User: The target is Panacea domain-containing protein, from Xanthomonas.

Target sequence: MMGLLSRDQESFDVQKAIAAIGYLVEQTGESMYPLMKMMYLADKIHLERFGRFIAGDSYVAMARGPVPSHAYNLVKCVRGDIQDKALADGRQYFEYVHGTHELKLKVQPDYDELSGSDVDCLDEVVGIYKRLGKWAVRDLSHDTAWSKTWERKKGGRVVKAIKMPVHAIAEQYDDAEKVMSHLRDSTPGEAE

Starting minibinder sequence: SDDEVLAKAVYELSQYPILSKVVQLVKSDSPEVIRLAAELIRVYREGGLEAAKRVFREFLERQR

Here is the predicted structure of the unmutated complex.
Amino acid sequence: MMGLLSRDQESFDVQKAIAAIGYLVEQTGESMYPLMKMMYLADKIHLERFGRFIAGDSYVAMARGPVPSHAYNLVKCVRGDIQDKALADGRQYFEYVHGTHELKLKVQPDYDELSGSDVDCLDEVVGIYKRLGKWAVRDLSHDTAWSKTWERKKGGRVVKAIKMPVHAIAEQYDDAEKVMSHLRDSTPGEAE
Amino acid sequence: SDDEVLAKAVYELSQYPILSKVVQLVKSDSPEVIRLAAELIRVYREGGLEAAKRVFREFLERQR
């Protein structure tokens, strides 16, 4: 009966988030939208392999895909759209270019904030980006967890964001396991 | 070789979700395997895991 898990209670680590975003900006030079999708994919890999999100963020389903709630607000603080003292440190490291939606590094973050596993997962997403481009990153982010969460809005109500529970993201691995079991059962050599 | 990359990819993809499959494919030096990764992403987005699985099986059959 431990449905209220400790990972739901993890606090958001602003310094790790700054480091992760800064790493992605440095490696890709991308604007805000692809950066948020890369954060999601890196967190998805990290959840699968290590059982946590990199910076302890939470996710919301929005019209254009999943968004890391606190990291997105951190960037909005950099833009000047909102004020939040807990997230204000981002202004030391980032500058937002309103015309292009670019996020640029002013100061390199302390990458010692990132564990080896954090960097490994970020590197895998950077690899997808470098080989296949930002639209592949977007398309991968439009997964089952997002689409099922977002579909619940088709009742005619205008809602900007719906929380994506961690277990909805994690359940995507269970579906893969069911598929893998089916494929093994279909081995044709055993029919003889 | 391309055959070894494919055999390893089949085994590993059978064990992992779609994102992990794409990660493994984009590490290849084979343009054909990298193009498969791109096709898997598109098909997965539009038709889900079952559609992506079908594309992967068809790719394997063409290699025979």

Advisor: All structures and binding effects discussed here are inferred by computation, not observed in experiments.

User: In the binder's third helix, I34 packs against target R131. What does I34E do?

Advisor: Predicted binding is weaker, and the candidate has no reliable pose. Glutamate might seem a natural partner for arginine, but nonpolar contact with the arginine's long stem may matter more here.

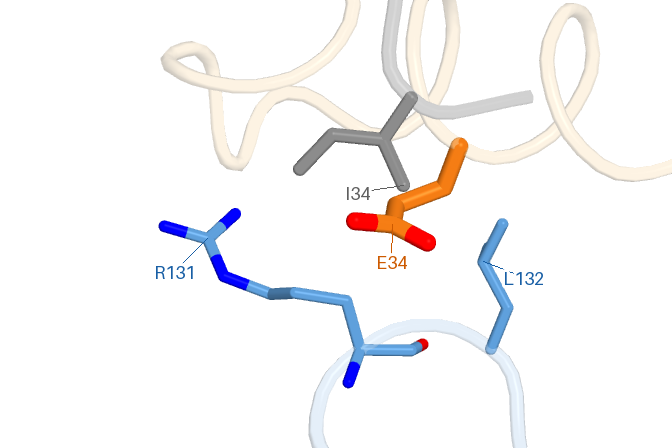
I34E is overlaid on the earlier pose near R131 and L132, with the old side chain gray, the new one orange and target residues blue. Here and below, any dashes link polar atoms that lie close in one sampled model; the text follows the consensus of the predictions, so the two can differ.

User: Binder Q15 has no stable contact, loop residue Y16 grazes target E48 and A176, and I41 rests on target A136, D139 and L140. What about Q15R+Y16N+I41V?

Advisor: This candidate is inferior by the score, with its placement uncertain. Valine could leave a gap where I41 sits, but the three effects cannot be separated.

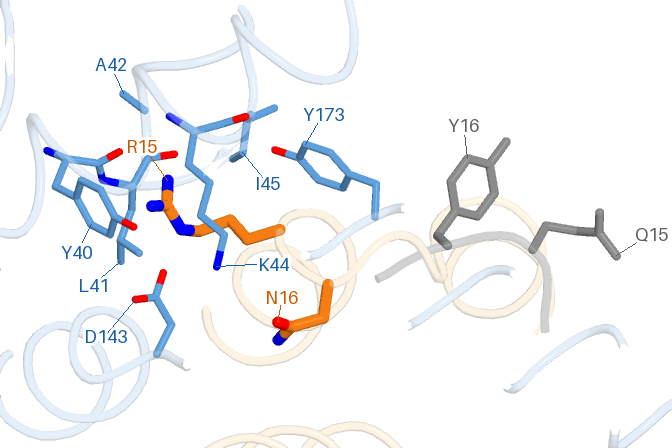
Y16N and Q15R are overlaid on the earlier pose near target K44, I45 and Y173.

User: L60, in the binder's fourth helix, has no lasting contact with the target. How does L60E fare?

Advisor: It is predicted to strengthen binding and becomes the current lead. E60 makes no steady contact either, but the pose shifts: binder V10 gains packing on target V179, while binder L19 loses target L140. Any benefit is presumably indirect.

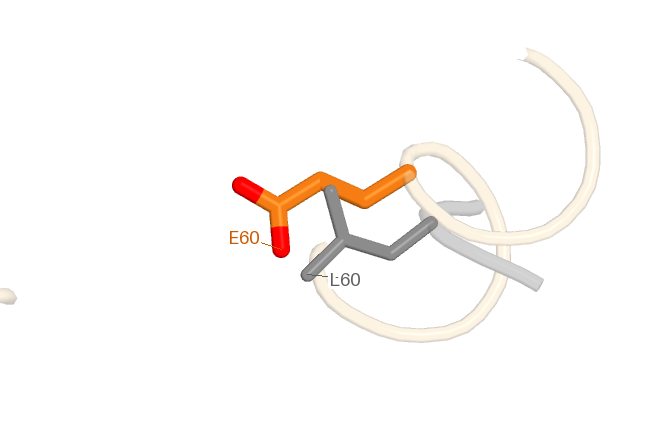
L60E is shown with the old binder laid onto the new pose and no target residue close enough to draw.

User: Q15, in the binder's first helix, still lacks a steady partner. What if Q15R alone is added to the current lead?

Advisor: Predicted binding is about the same, so it is not kept. R15 only brushes target D174, and packing is lost between binder V10 and target V179 and between binder I41 and target A136. The new charge apparently finds no firm partner.

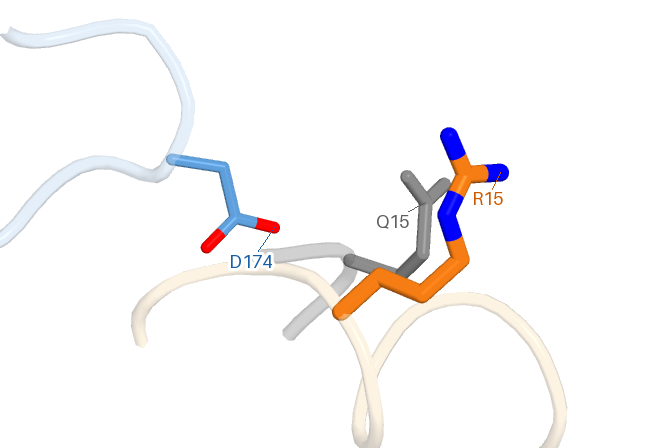
Q15R is shown beside target D174.

User: L19, in the binder's second helix, lies against target L41, K44 and I45. Does L19M change anything?

Advisor: It is predicted to weaken binding, and the docking becomes uncertain. Methionine is also hydrophobic, but leucine's branched, less flexible shape may fit this patch more snugly.

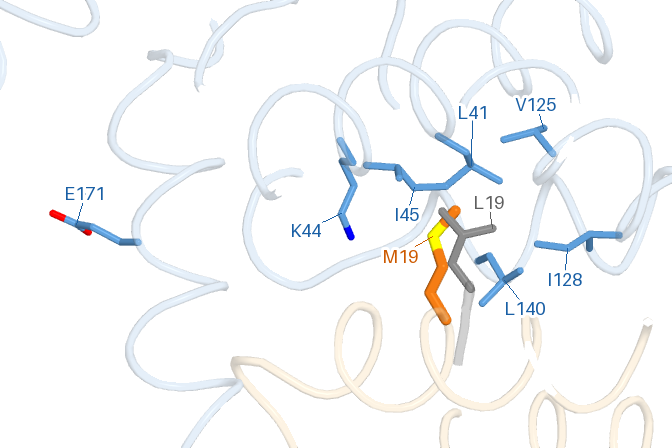
L19M is shown among target residues including L41, K44, I45 and L140.

User: Next door, binder I18 lightly touches target L140. What happens with I18R?

Advisor: Predicted binding is much weaker, with no dependable pose. Even a light contact can lie in a nonpolar environment, where a long, charged side chain is probably costly.

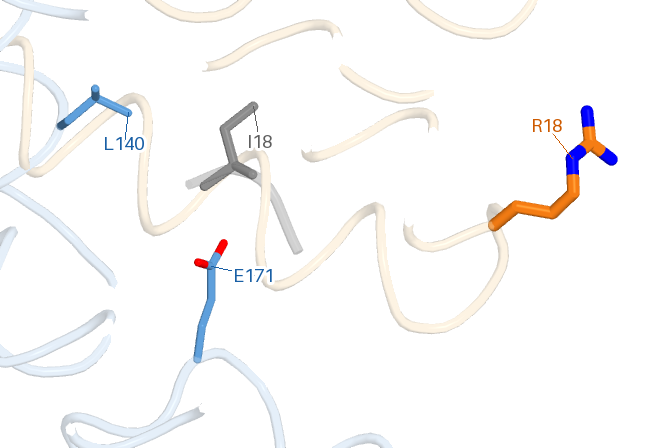
I18R is overlaid on the earlier pose near target L140 and E171.

User: R45, in the binder's third helix, packs on and forms a salt bridge with target D139, but also sits near the like-charged target R138. What about R45A?

Advisor: The candidate is inferior by the score. A45 still touches D139, but both the salt bridge and the like-charge pairing disappear. The attraction seems to be worth more than the repulsion costs.

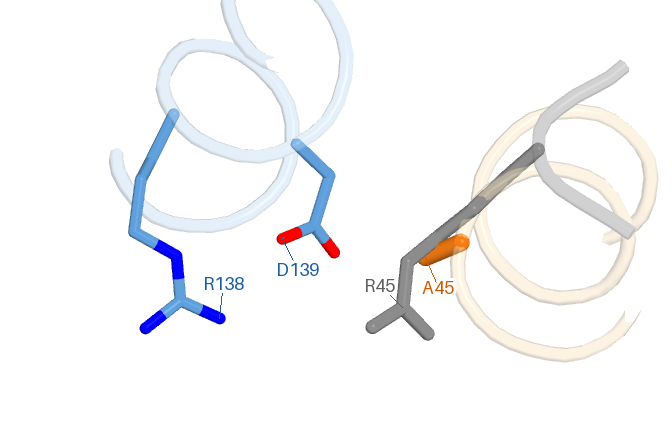
R45A is shown with target R138 and D139.

User: Binder loop residue P17 starts out on target Y173 but has no steady contact in the current lead. How does P17N do?

Advisor: Predicted binding is stronger, and this becomes the current lead. The pose shifts, and N17 hydrogen-bonds to target E48 and packs on Y173, although binder V10 leaves target V179. Asparagine's amide can donate a hydrogen bond that proline cannot, which plausibly explains the gain.

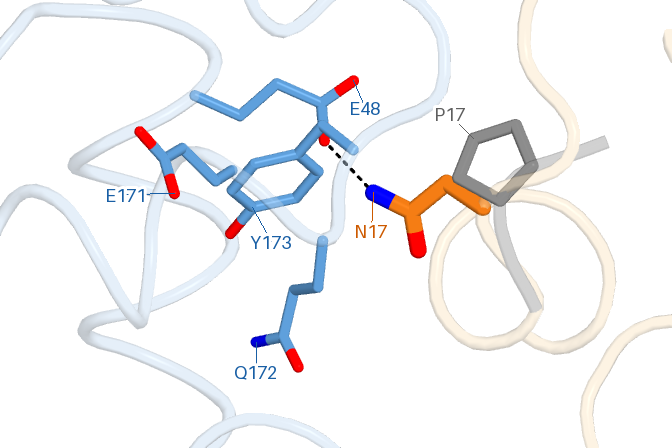
P17N is shown near target E48, Q172 and Y173.

User: Take N17E+L19F+I41L. N17 engages target E48 and Y173, L19 covers target L41, K44 and I45, and I41 meets target A136, D139 and L140. What is the result?

Advisor: The combination is predicted to weaken binding greatly, and no trustworthy pose emerges. Glutamate could repel E48, and the other substitutions reshape two packing residues, so the cause cannot be singled out.

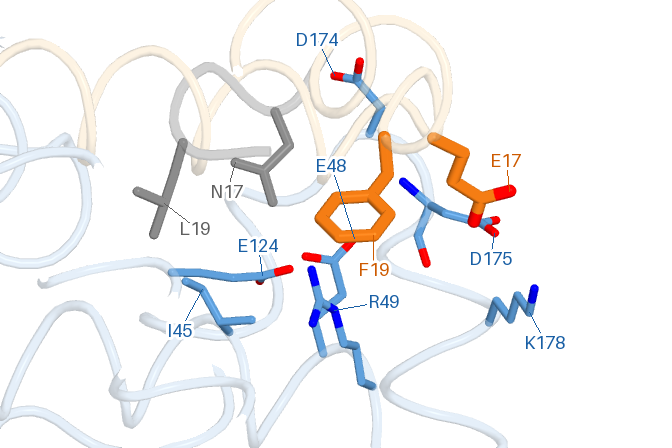
L19F and N17E are overlaid on the earlier pose near target I45, E48 and R49.

User: In the binder's third helix, I34 meets target R131, A37 just reaches target L132, and I41 sits on the target patch around L140. What about I34V+A37V+I41Y?

Advisor: This is far inferior by the score, and its binding mode is unresolved. Extra bulk at 37 and 41 may crowd the target, though the shorter side chain at 34 could also contribute.

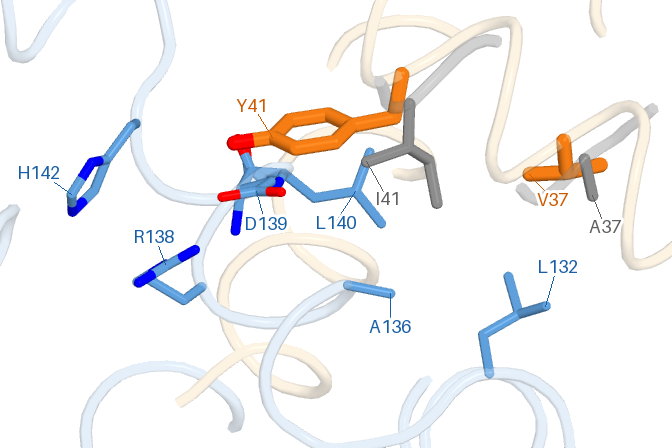
I41Y and A37V are overlaid on the earlier pose near target L132, A136, D139 and L140.

User: Binder N17 hydrogen-bonds to target E48 and leans on Y173. What does N17R do?

Advisor: Predicted binding is weaker. R17 does form a salt bridge with E48, but the pose shifts and it packs on target Q172 in place of Y173. The compact asparagine may be better at serving E48 and Y173 together.

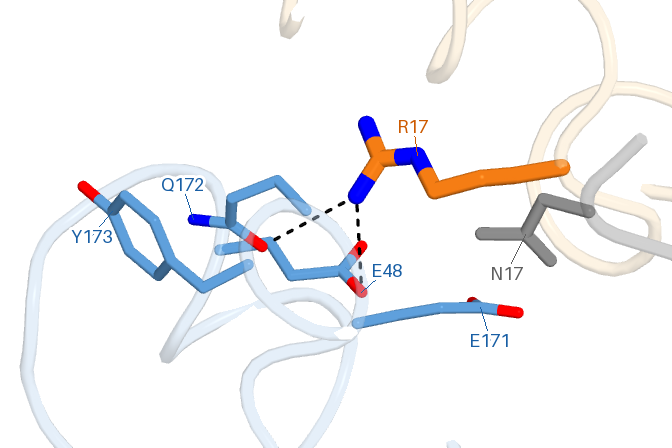
N17R is shown with target E48, Q172 and Y173.

User: D29, in the loop after the binder's second helix, has no consistent target contact. And D29G?

Advisor: It is predicted to weaken binding sharply, leaving the pose in doubt. Direct contacts do not explain this. Aspartate may help shape the loop, where neighboring S28 makes a backbone hydrogen bond to target R131.

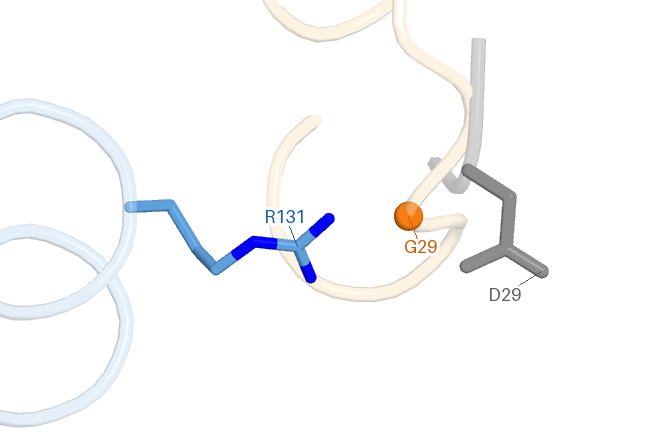
D29G is shown near target R131.

User: Binder V23 packs against target E124, D29 has no steady partner, and I41 contacts target A136, D139 and L140. How does V23G+D29P+I41L compare?

Advisor: Predicted binding is far weaker, and the binder cannot be placed with confidence. Glycine removes a packing side chain and tends to destabilize helices, proline constrains the loop, and leucine branches differently from isoleucine. Any of these could be responsible.

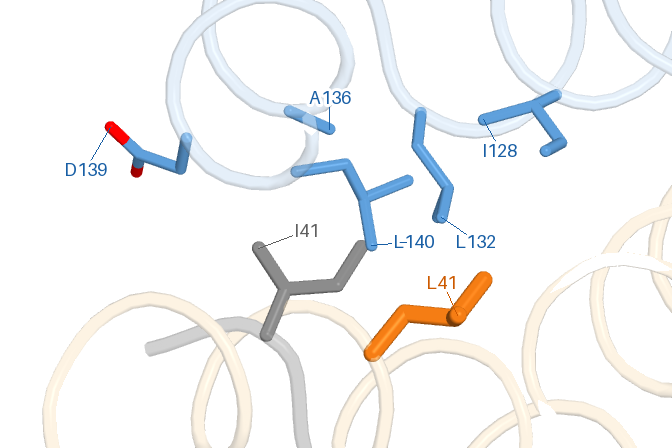
I41L is overlaid on the earlier pose near target A136, D139 and L140.

User: K27, in the binder's second helix, forms a salt bridge with target E124. What about K27N?

Advisor: The candidate is much inferior by the score and lacks a convincing pose. Shorter, neutral asparagine cannot make that bridge and is less favorable in a helix, and either could matter.

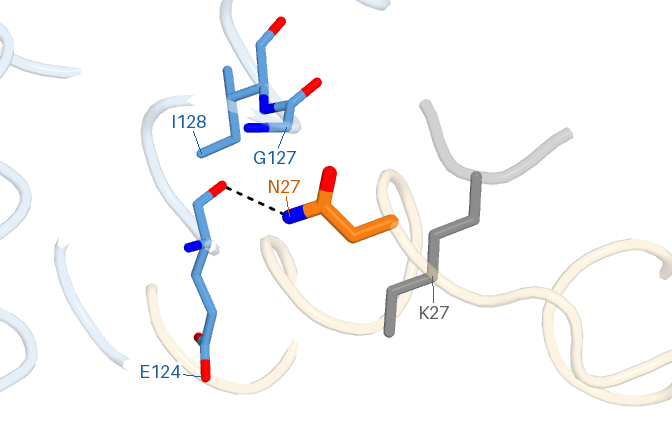
K27N is shown beside target E124, G127 and I128.

User: In the binder's third helix, A38 skims target L132, I41 packs around target L140, and Y44 grazes target H142, D143 and T144. What does A38E+I41F+Y44W give?

Advisor: Much weaker predicted binding, with no settled placement. All three side chains grow, and one brings charge near a leucine, so crowding or a buried charge is plausible. None is tested alone.

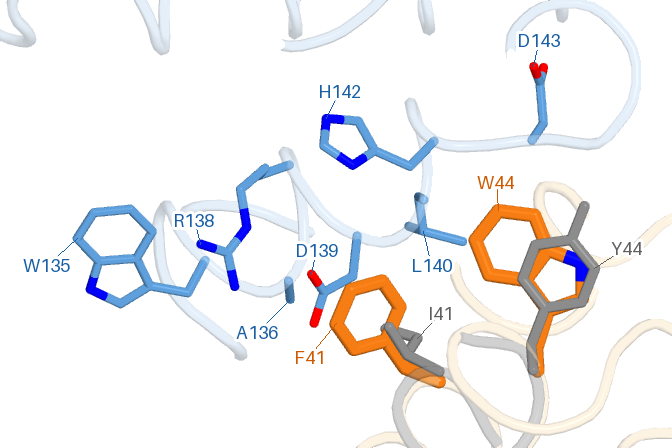
I41F and Y44W are overlaid on the earlier pose near target A136, D139, L140 and H142.

User: Binder Q15 has no stable partner, S28 makes a backbone hydrogen bond to target R131, and I34 packs on that same arginine. What about Q15V+S28M+I34M?

Advisor: These substitutions are predicted to weaken binding by a large margin. M34 reaches both R131 and target L132, but V15 and M28 make no steady contacts. In the shifted pose, binder L13 meets target V179, and binder K27 packs on target E124 but nears the like-charged target R49. Binder V26 loses its L132 packing and its own backbone hydrogen bond to R131. Losing both bonds to R131 may outweigh the added packing.

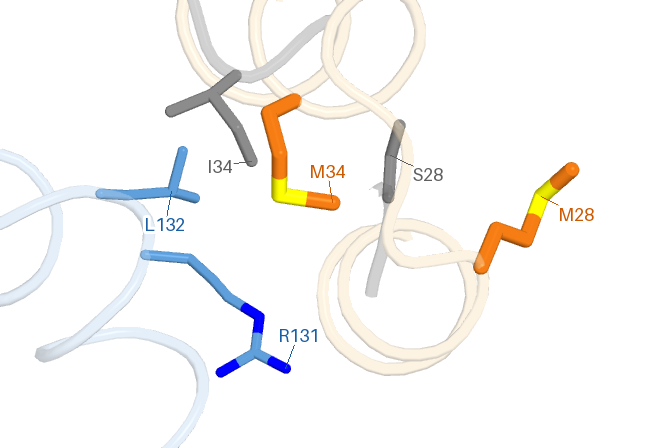
I34M and S28M are shown with target R131 and L132.

User: In the current lead, Y16 packs on target D174, while binder Q15 and K21 have no steady contacts. How does Q15R+Y16N+K21A fare?

Advisor: Predicted binding is much stronger, making this the current lead. R15 forms a salt bridge with target E48, N16 just touches target Q172, and A21 has no steady contact. Binder E12 now lies near the like-charged E48, and binder K27 loses its bridge to target E124, so that pairing appears dispensable here.

The new bridge may help, but no single substitution earns the credit. Q15R alone is about neutral and Q15R+Y16N+I41V is inferior by the score, both in backgrounds without N17, so context probably matters.

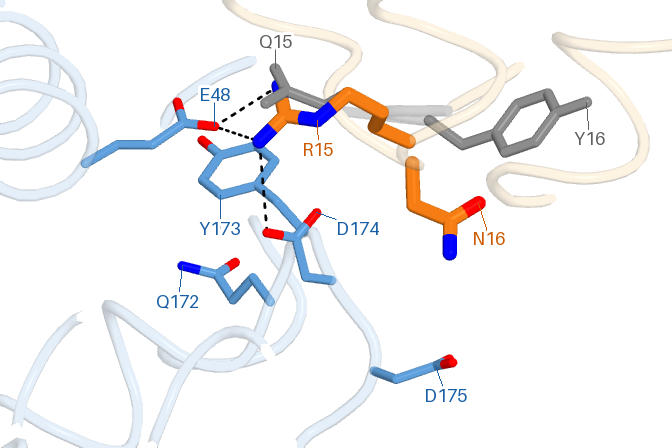
Q15R and Y16N are shown near target E48, Q172, Y173 and D174.

User: Binder R15 now pairs with target E48, N16 brushes target Q172, and K27 lightly touches target E124 and R131. What does R15A+N16H+K27D do?

Advisor: It is predicted to weaken binding and is not kept. A15 only grazes target D174, H16 skims Q172 and D174, and D27 has no steady contact. Losing the E48 bridge is a likely cost, though the other two substitutions may share responsibility.

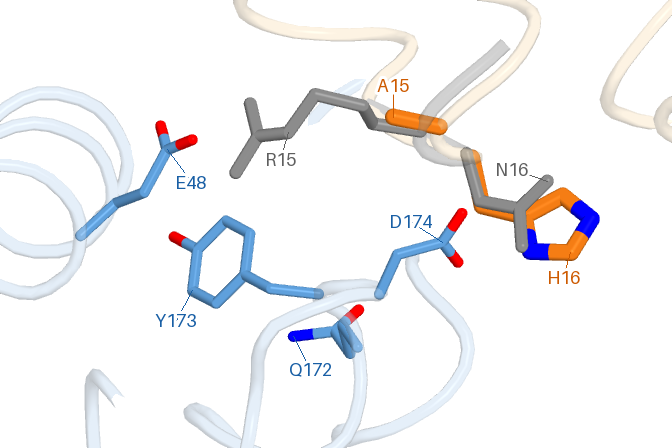
R15A and N16H are shown near target E48, Q172 and D174.

User: Which design is best overall, and what does this target want from a binder?

Advisor: The best carries Q15R+Y16N+P17N+K21A+L60E. Its predicted binding is much stronger than the starting design's, and its interface is modelled with confidence.

Final sequence: SDDEVLAKAVYELSRNNILSAVVQLVKSDSPEVIRLAAELIRVYREGGLEAAKRVFREFEERQR

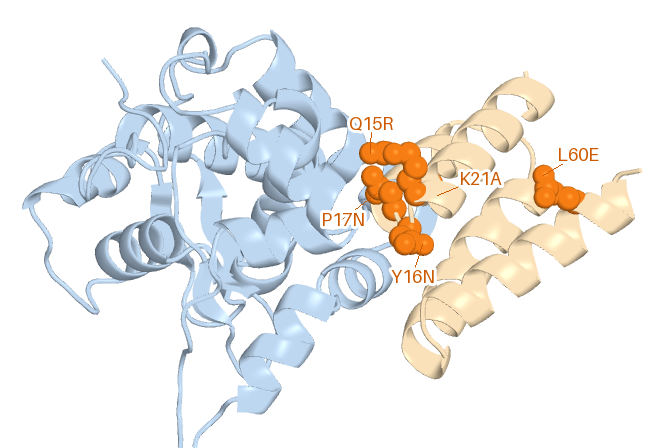
The final complex shows the target in pale blue and the binder in pale orange, with side chains that differ from the start as orange spheres.

The predictions favor a center of branched, nonpolar side chains. Binder L19 covers target L41, K44 and I45, while binder I18, V22 and I41 gather around target L140. Binder V23 meets target E124, V26 lies on target I128, R131 and L132, and I34 rests on R131.

Around that center, they favor well-placed polar groups: arginine at binder 15 and asparagine at 17 for target E48, arginine at 45 for target D139, and backbone hydrogen bonds from binder 26 and 28 to target R131.

They disfavor the charged substitutions tried at binder 18 and 34, methionine at 19, arginine at 17, asparagine at 27, glycine at 29 and alanine at 45. Keeping isoleucine at 41 looks prudent, although its replacements all fare worse only in combinations, which leaves their individual effects unknown.